Designing a minibinder against SgcQ

The target is the SgcQ protein from Bacillota: MWTKNLFGTDKPIIALLHLDALPGEPAFCGSLDTIMEHAAADLKALQDGGVDGILIANEYCFPITPHTSTVTLMAMAAVIGSLKKNIRVPFGVNVVYNPEETIKMAAALGASFGRSAFGGAYTGAYGLHSVNYGDMVRLKYTLGHPEIQLLCKFNPEGDARLGDQTTEALMNELCQGGFMGGLCVSGPGAGQETSMGYLEEVCSLAKKKNVPVFCNTGCRHDTIEQILQIADGACVGTALKGPDGRVDLEKVKSFMEIARR

The starting binder has 77 residues: MTFSEEFNDFLLRLFAEIRKASLDELDALRERFRERREDFLRRMEEEGFPYAEEIMDEAEESVNRAVEIAKEARERS

Backbone model:
């Protein structure tokens, strides 16, 4: 799988770097300088803690919109641009709920991957939306960056997929043509079904396609060992944060110690 | 008003208040979300949205983050 070549390990831990709310987002308070200072400190703690990769996201964008404004996109690019020379691991981007802008941001900033819902039709808490996978693949080629890995959310939070596709049918749809880089699957959580059983099913199907599966939620110090026996890696956010909501170096170190066992 | 309209309106108003609040008001604004959280969660679950609890966690984290940044800014001035 391409993950070992990029991250240098078979079961990479991709840590979330959640940016403060950006200009143009409702929760924006403070300044771009403050956002850059916080992002730089979080980057340092993640890298000193030994994570394998970093995913930079505008997670504090509530209420979520599929139409992130130009000022927010420009601010996000400026913040990530200010970090780039200090990023020592592979990095990706996620413009929350904006798959096209995620690819554009990755191309503009030289990111190795992007995470979004890159295919499917959904209805849910955030409205009706659909994403054509072929259009996403064409976009990265048109931008001159076919190397960008698309990490596709398989079961996006807050969304119900339209139609009665089986898990296997959805897998075949998303992985056709061999252009899908990986899948992000929501792990254990409240509300739907046993997430471990679903994670096992998706991993089994994805293995036939040679597509890595990242566990996207529920990755904690007490769950990560079991998750990595099933998944090909993990995206980890909350477990690495201290009470002030900033990345906590000691939590990163202890998490990585457990994840590498 | 639909649930989604009410939830979004509540968040937009709350963020606007946080943006202009004095240091002494900020903890009360954070608590205002916490006071409504169980009601929003229940109503989202009743509408059948998957991962409602995770959505509420993310929204609360956004509020908490905005409050902490606002406190930091007020303390610097």
């Amino acid at each position: 799988m391409w993950t070992k070549n990029l991250f240098g390990t078979d079961k990479p831990i991709i840590a979330l770097l959640h940016l403060d709310a950006l200009p143009g987002e409702p929760a924006f308070c403070g300044s771009l300088d403050t956002i850059m200072e916080h992002a730089a400190a979080d980057l340092k703690a993640l890298q000193d803690g030994g994570v394998d990769g970093i995913l930079i996201a505008n997670e504090y964008c509530f209420p979520i919109t599929p139409h992130t404004s130009t000022v927010t996109l420009m601010a996000m690019a400026a913040v990530i641009g200010s970090l780039k020379k200090n990023i020592r691991v592979p990095f990706g981007v996620n413009v929350v709920y904006n798959p096209e802008e995620t690819i554009k941001m990755a191309a503009a900033l030289g990111a190795s991957f992007g995470r979004s819902a890159f295919g499917g039709a959904y209805t849910g808490a955030y409205g009706l939306h659909s994403v054509n996978y072929g259009d996403m693949v064409r976009l990265k080629y048109t931008l001159g960056h076919p190397e960008i890995q698309l990490l596709c959310k398989f079961n996006p939070e807050g969304d119900a997929r339209l139609g009665d596709q089986t898990t296997e049918a959805l897998m075949n749809e998303l992985c056709q043509g061999g252009f899908m880089g990986g899948l992000c699957v929501s792990g254990p959580g409240a509300g739907q079904e046993t997430s471990m059983g679903y994670l096992e099913e998706v991993c089994s199907l994805a293995k036939k396609k040679n597509v890595p599966v990242f566990c996207n939620t529920g990755c904690r110090h007490d769950t990560i060992e079991q998750i990595l026996q099933i998944a090909d890696g993990a995206c980890v956010g909350t477990a690495l944060k201290g009470p002030d909501g900033r990345v906590d170096l000691e939590k990163v170190k202890s998490f990585m110690e457990i994840a590498r066992r | 008003m639909t649930f989604s309209e009410e939830f979004n309106d509540f968040l937009l108003r709350l963020f606007a208040e946080i943006r202009k609040a004095s240091l002494d008001e900020l903890d009360a604004l954070r608590e205002r979300f916490r006071e409504r959280r169980e009601d929003f969660l229940r109503r989202m679950e009743e509408e059948g949205f998957p991962y409602a609890e995770e959505i509420m966690d993310e929204a609360e984290e956004s509020v908490n983050r905005a409050v902490e940044i606002a406190k930091e800014a007020r303390e610097r001035s």

All structures and binding effects described here are computed predictions, not measurements.

Would dropping the binder variant E61A+I69V from the panel mean missing a better binder?

Prediction: Yes, it binds better and becomes the incumbent, the design to beat. Both mutations shorten side chains in binder helix 3. A61 gives up a hydrogen bond to target Y60 and a salt bridge to target K241, while V69 leaves target D20 but stays against target C29. Binder R65 gains a hydrogen bond to target H38, and binder E68 reaches target D244, so the helix may settle more comfortably.

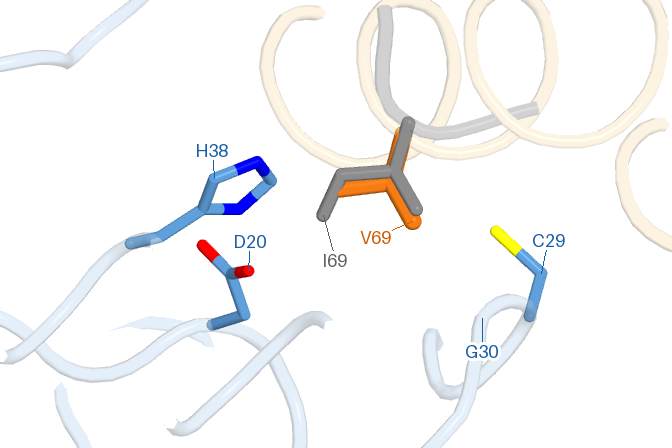
I69V near target D20, C29 and H38, with the old side chain gray, the new one orange and target residues blue. In every panel, a dashed line is a polar contact in that particular model; the description keeps to bonds found in a majority of the models.

How would you rate E54M+A59K: helps, hurts, or neutral?

Prediction: It hurts badly, and the binder cannot be placed reliably on the target. In helix 3, binder E54 only grazes target G189, whereas binder A59 rests against target F62. A long, charged lysine may fit poorly beside that ring, though neither mutation is tested alone.

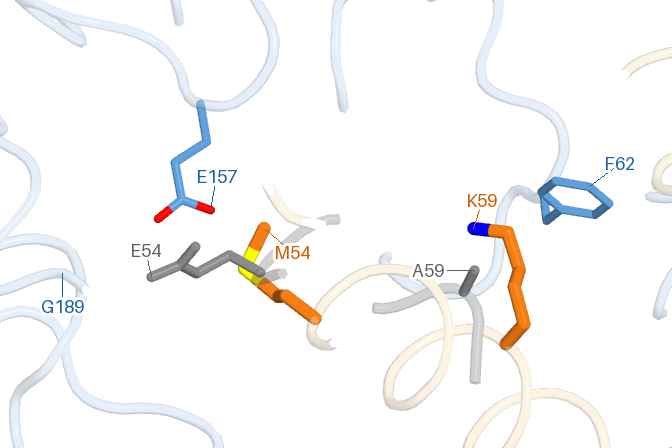
E54M+A59K with target F62, E157 and G189.

Can you tell whether F15Y+E54D+A70G+A73Y improves or worsens binding?

Prediction: It worsens it. In helix 1, binder Y15 keeps the phenylalanine's packing and adds a hydrogen bond to the backbone of target F62. Binder Y73 reaches target G30, and D54 loses only a glancing contact. These contacts do not explain the decline, but glycine and aspartate both form helices poorly and may unsettle helix 3.

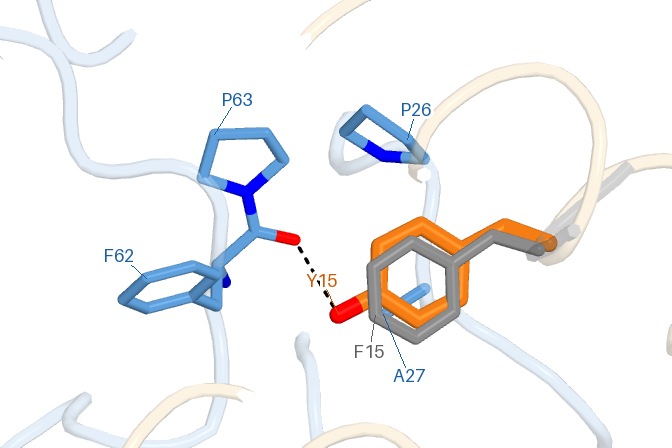
F15Y beside target P26, A27, F62 and P63.

Consider R19Y+F49S+P50R+A70F. Does it raise, lower, or preserve binding?

Prediction: It lowers it sharply, leaving no trustworthy bound arrangement. In the incumbent, binder R19 hydrogen-bonds to the backbone of target F28. In the binder's loop, F49 covers target G124 and A125, and P50 lies against target D159. Disturbing these separate footholds together may be too much.

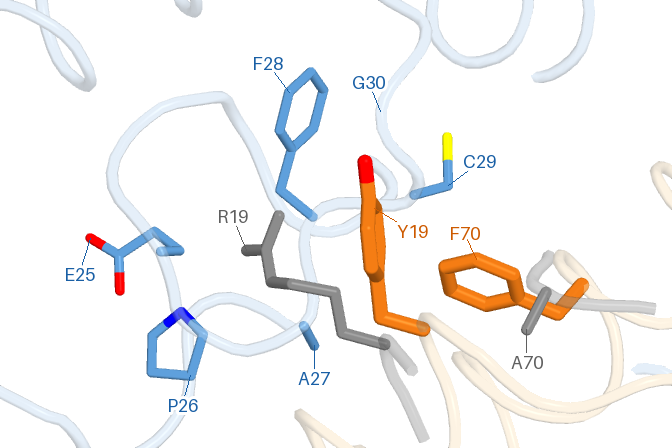
R19Y+A70F along the target loop from E25 to G30.

Does R19A+R65Q bind less well than the incumbent?

Prediction: Yes, less well. Binder A19 cannot make the arginine's hydrogen bond to target F28. In helix 3, binder R65 forms a salt bridge with target D20 and hydrogen bonds to target H38 and the D244 backbone. Glutamine loses these, bonding to the backbone of target A21 instead. Either arginine could account for the cost.

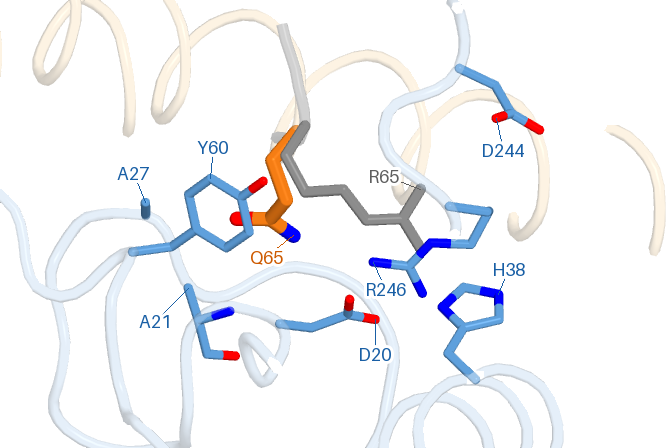
R65Q among target D20, A21, H38, Y60 and D244.

If I leave L12I+E54Y off the panel, do I miss a better binder?

Prediction: Yes, it binds better and is the new incumbent. In helix 1, binder I12 holds target P63 but lets go of target P26. Binder Y54 lies against target E157, where the glutamate only brushed target G189. Replacing an acid with a broad, neutral ring beside an acidic loop plausibly helps, although the two mutations cannot be separated.

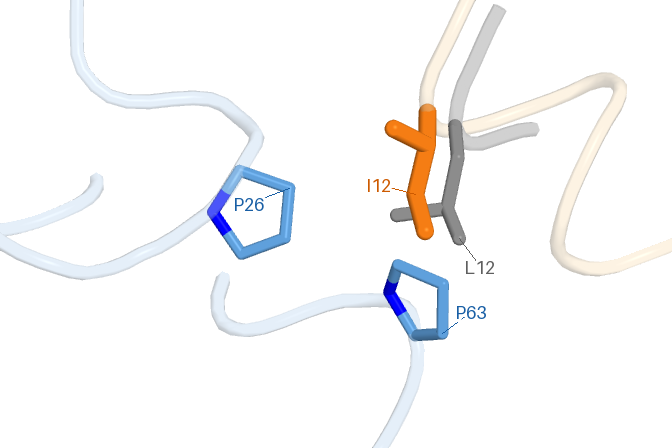
L12I next to target P26 and P63.

Rate I12Y+Y51H+Y54N+R65K: helps, hurts, or neutral?

Prediction: It hurts greatly. Binder Y12 adds contact with target P26, but N54 leaves target E157. In the binder's loop, Y51 spans target E157, G158, P188 and G189, of which histidine keeps only G158. Binder K65 preserves the salt bridge to target D20 without the hydrogen bonds to target H38 and D244, hinting that charge alone may not replace arginine's branched tip.

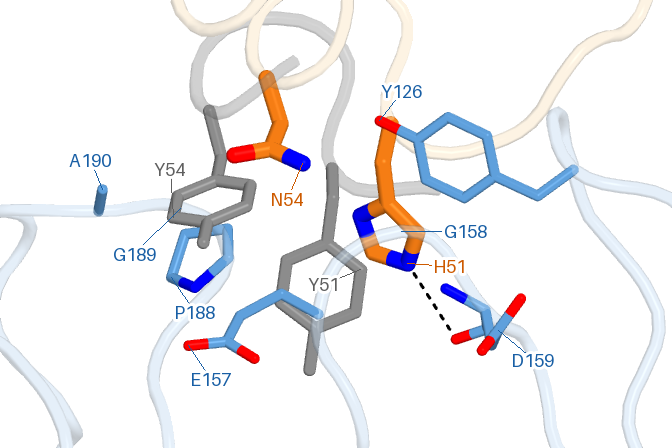
Y51H+Y54N with target E157, G158, P188 and G189.

Does A66R+R76K improve or worsen binding to the target?

Prediction: It worsens it severely, and no dependable complex emerges. In helix 3, binder A66 lightly touches target A27 and C29, while binder R76 pairs with target E37. Lysine retains the charge for that pairing, so crowding by the large arginine at 66 seems the likelier cause.

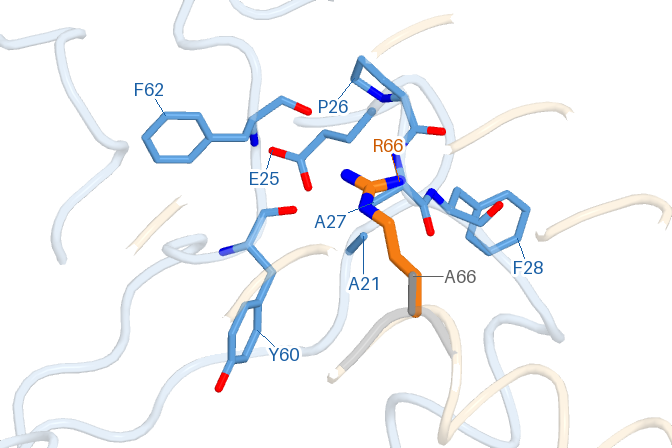
A66R laid onto the incumbent's pose, near target A21, A27, F28 and Y60.

Consider F7Q+E58K. Is binding raised, lowered, or preserved?

Prediction: Lowered. In helix 3, binder K58 turns a like-charge encounter with target E59 into a salt bridge, which looks favorable. Yet binder N8, F49 and P50 each lose some packing. Binder position 7 has no steady target contact before or after, so F7Q might act indirectly, by loosening helix 1.

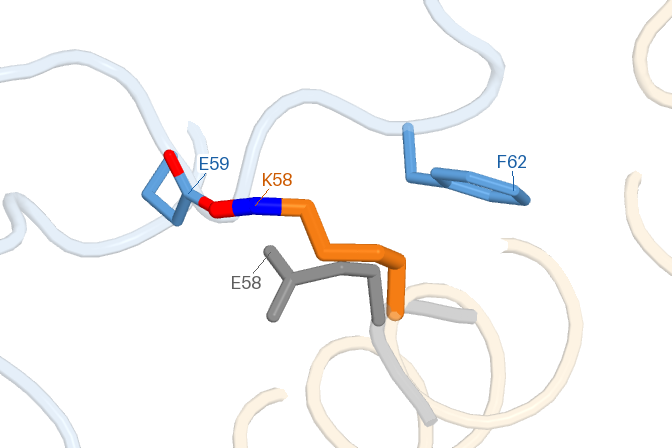
E58K beside target E59 and F62.

Does Y51R+D57Q+A61W+R65Q bind less well than the incumbent?

Prediction: Yes, far less well. Binder W61 spreads across target H18, Y60, T238 and K241, while R51 trades the tyrosine's contacts for a hydrogen bond to target S186. Binder Q65 again lacks the salt bridge to target D20. The added aromatic surface apparently fails to compensate, or is itself a burden.

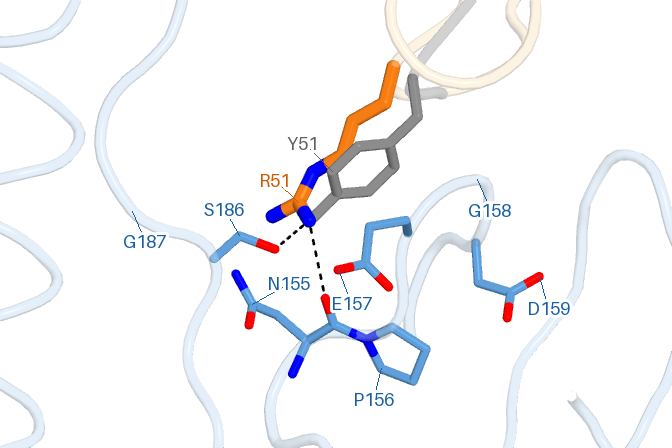
Y51R near target E157, G158, S186 and G187.

Would dropping F15M+E68D mean missing a better binder?

Prediction: No, binding declines steeply. Binder M15 still meets target P26 and A27, though a flexible chain may cover proline less well than a flat ring. The shorter binder D68 scarcely reaches target D244, and binder R65 loses its hydrogen bond to that residue's backbone. Both sites may contribute.

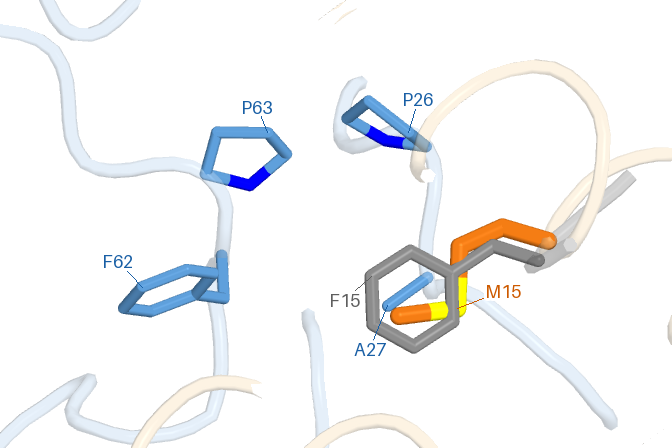
F15M with target P26, A27, F62 and P63.

How would you rate E58D+A66L: helps, hurts, or neutral?

Prediction: It hurts a great deal. Binder D58 keeps a negative charge near target E59, and L66 presses on target A27 and C29, which alanine only skimmed. Farther away, binder Y51 loses its contacts with target G187 and G189. As with arginine, bulk at 66 may shift the binder out of position.

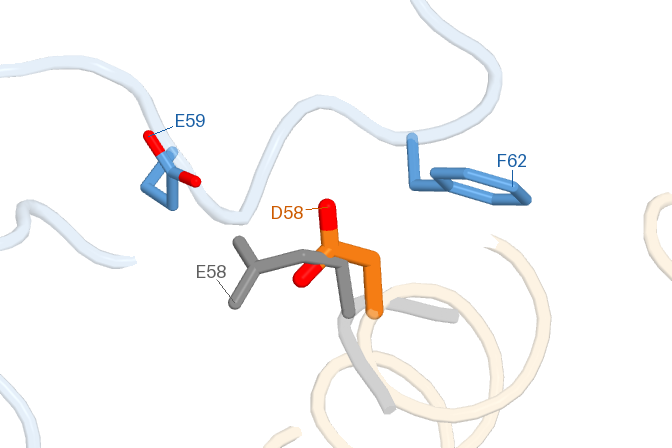
E58D next to target E59 and F62.

Can you tell whether R30E+Y51G improves or worsens binding?

Prediction: Neither; it looks neutral, and the incumbent stays. Binder position 30, in helix 2, makes no lasting target contact. Glycine at 51 surrenders the tyrosine's packing and its hydrogen bond to the backbone of target G187, while binder Y54 picks up target G189 and A190, perhaps compensating. A side chain rich in contacts can still be dispensable.

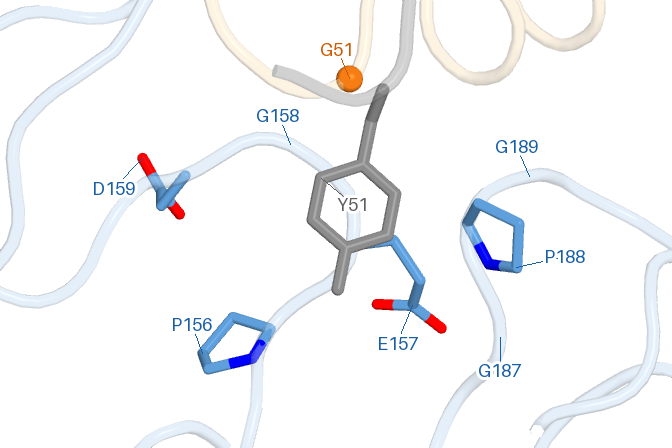
Y51G near target E157, G158, G187 and P188.

Consider E17Q+Y51G+E58K+A70M. Does it raise, lower, or preserve binding?

Prediction: It raises it, and this variant becomes the incumbent. Binder K58 forms a salt bridge with target E59, bonds to its backbone, and lies along target F62 and I64. Binder M70 settles against target C29, which alanine hardly reached. Binder Q17 stays off the interface, and G51 only grazes it. E58K fared worse alongside F7Q, whereas here binder F7 is intact and meets target F62. The lysine's value may depend on context, and no single mutation can claim the gain.

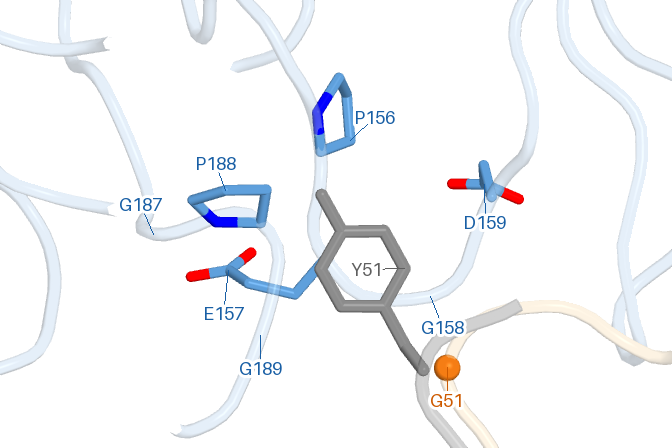
Y51G with target P156 to D159 and G187 to G189.

Does K58T+A59L+R65N+M70A bind less well than the incumbent?

Prediction: Yes, much less well. Binder T58 loses the salt bridge to target E59, and N65 offers target D20 a hydrogen bond in place of a charge pair. Binder L59 puts more bulk against target F62, while A70 retreats from target C29. Losing both salt bridges is a plausible cause.

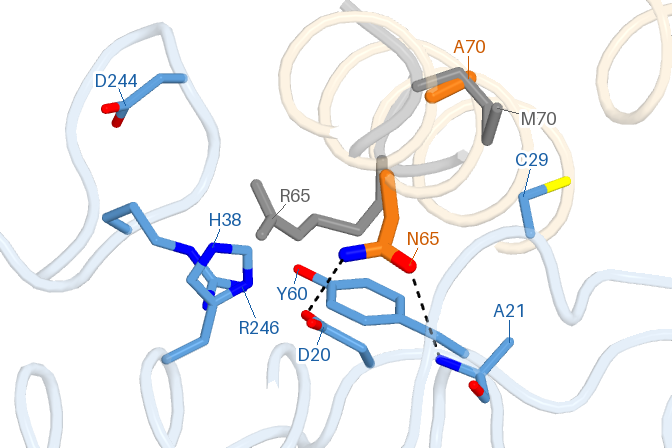
R65N+M70A among target D20, A21, C29 and Y60.

If I leave out M44E+Y54S+E68F+M70A, do I miss a better binder?

Prediction: No, binding declines. Binder S54 cannot match the tyrosine's coverage of target E157 and G158, A70 loses target C29, and F68 still meets target D244. Binder F7 and F15 also slip off target F62. Position 44 in binder helix 2 lies outside the interface, so any effect there is presumably indirect.

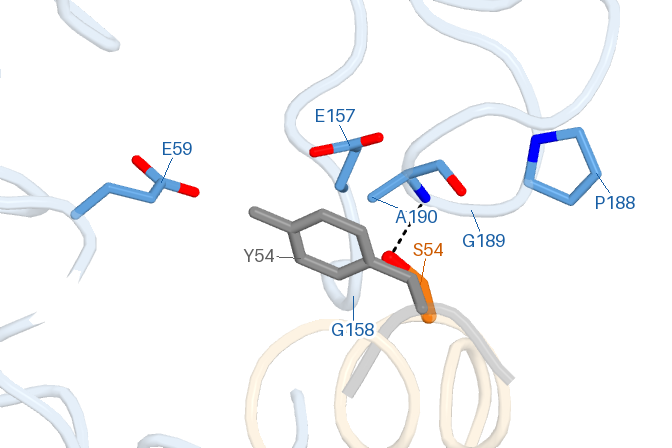
Y54S near target E157, G158 and G189.

Rate S62L+E68A: helps, hurts, or neutral?

Prediction: It hurts. In helix 3, binder S62 hydrogen-bonds to the backbone of target Y60. Leucine exchanges that bond for packing against target A27 and Y60, while binder K58 and A59 lose touch with target F62. Binder A68 still contacts target D244, so leucine wedging the surfaces apart is a reasonable guess.

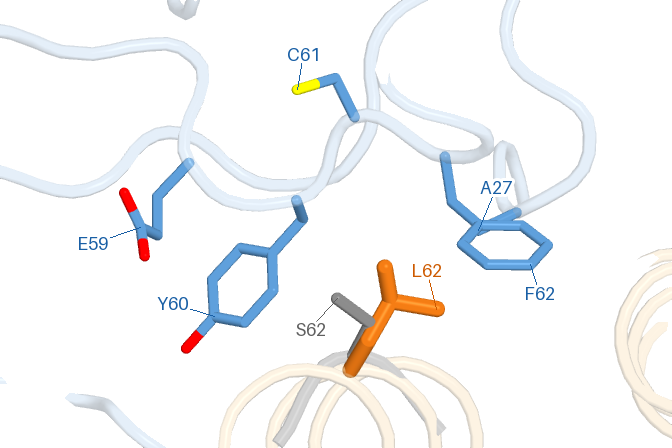
S62L beside target A27, Y60 and F62.

The best design overall carries L12I+E17Q+Y51G+E54Y+E58K+E61A+I69V+A70M. It has a confidently modelled interface and is predicted to bind far better than the start: MTFSEEFNDFLIRLFAQIRKASLDELDALRERFRERREDFLRRMEEEGFPGAEYIMDKAEASVNRAVEVMKEARERS

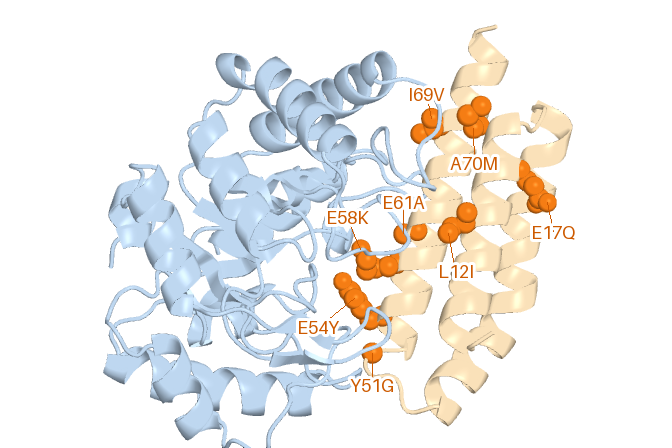
The whole final complex, with the target pale blue, the binder pale orange and side chains that differ from the start as orange spheres.

What does SgcQ want from a binder? The predictions favor hydrophobic cover for target P26, A27, F62 and P63, supplied by binder F7, L11, I12, F15 and A59, with binder V69 and M70 against target C29. Binder F49, P50 and an aromatic residue at 54 cover the target loops around G124 and G158. Among the polar contacts, they favor arginine at binder 65 facing target D20, since every variant replacing it fares worse. They also favor binder R19 and S62 for bonds to the target backbone, binder E68 beside target D244 and, in a suitable context, binder K58 opposite target E59.

The predictions argue against bulk at binder 59, 62 and 66, and against trading the rings at 7, 49 and 54 for polar side chains, while position 51 tolerates glycine. Because every variant combines mutations, each of these preferences remains an inference.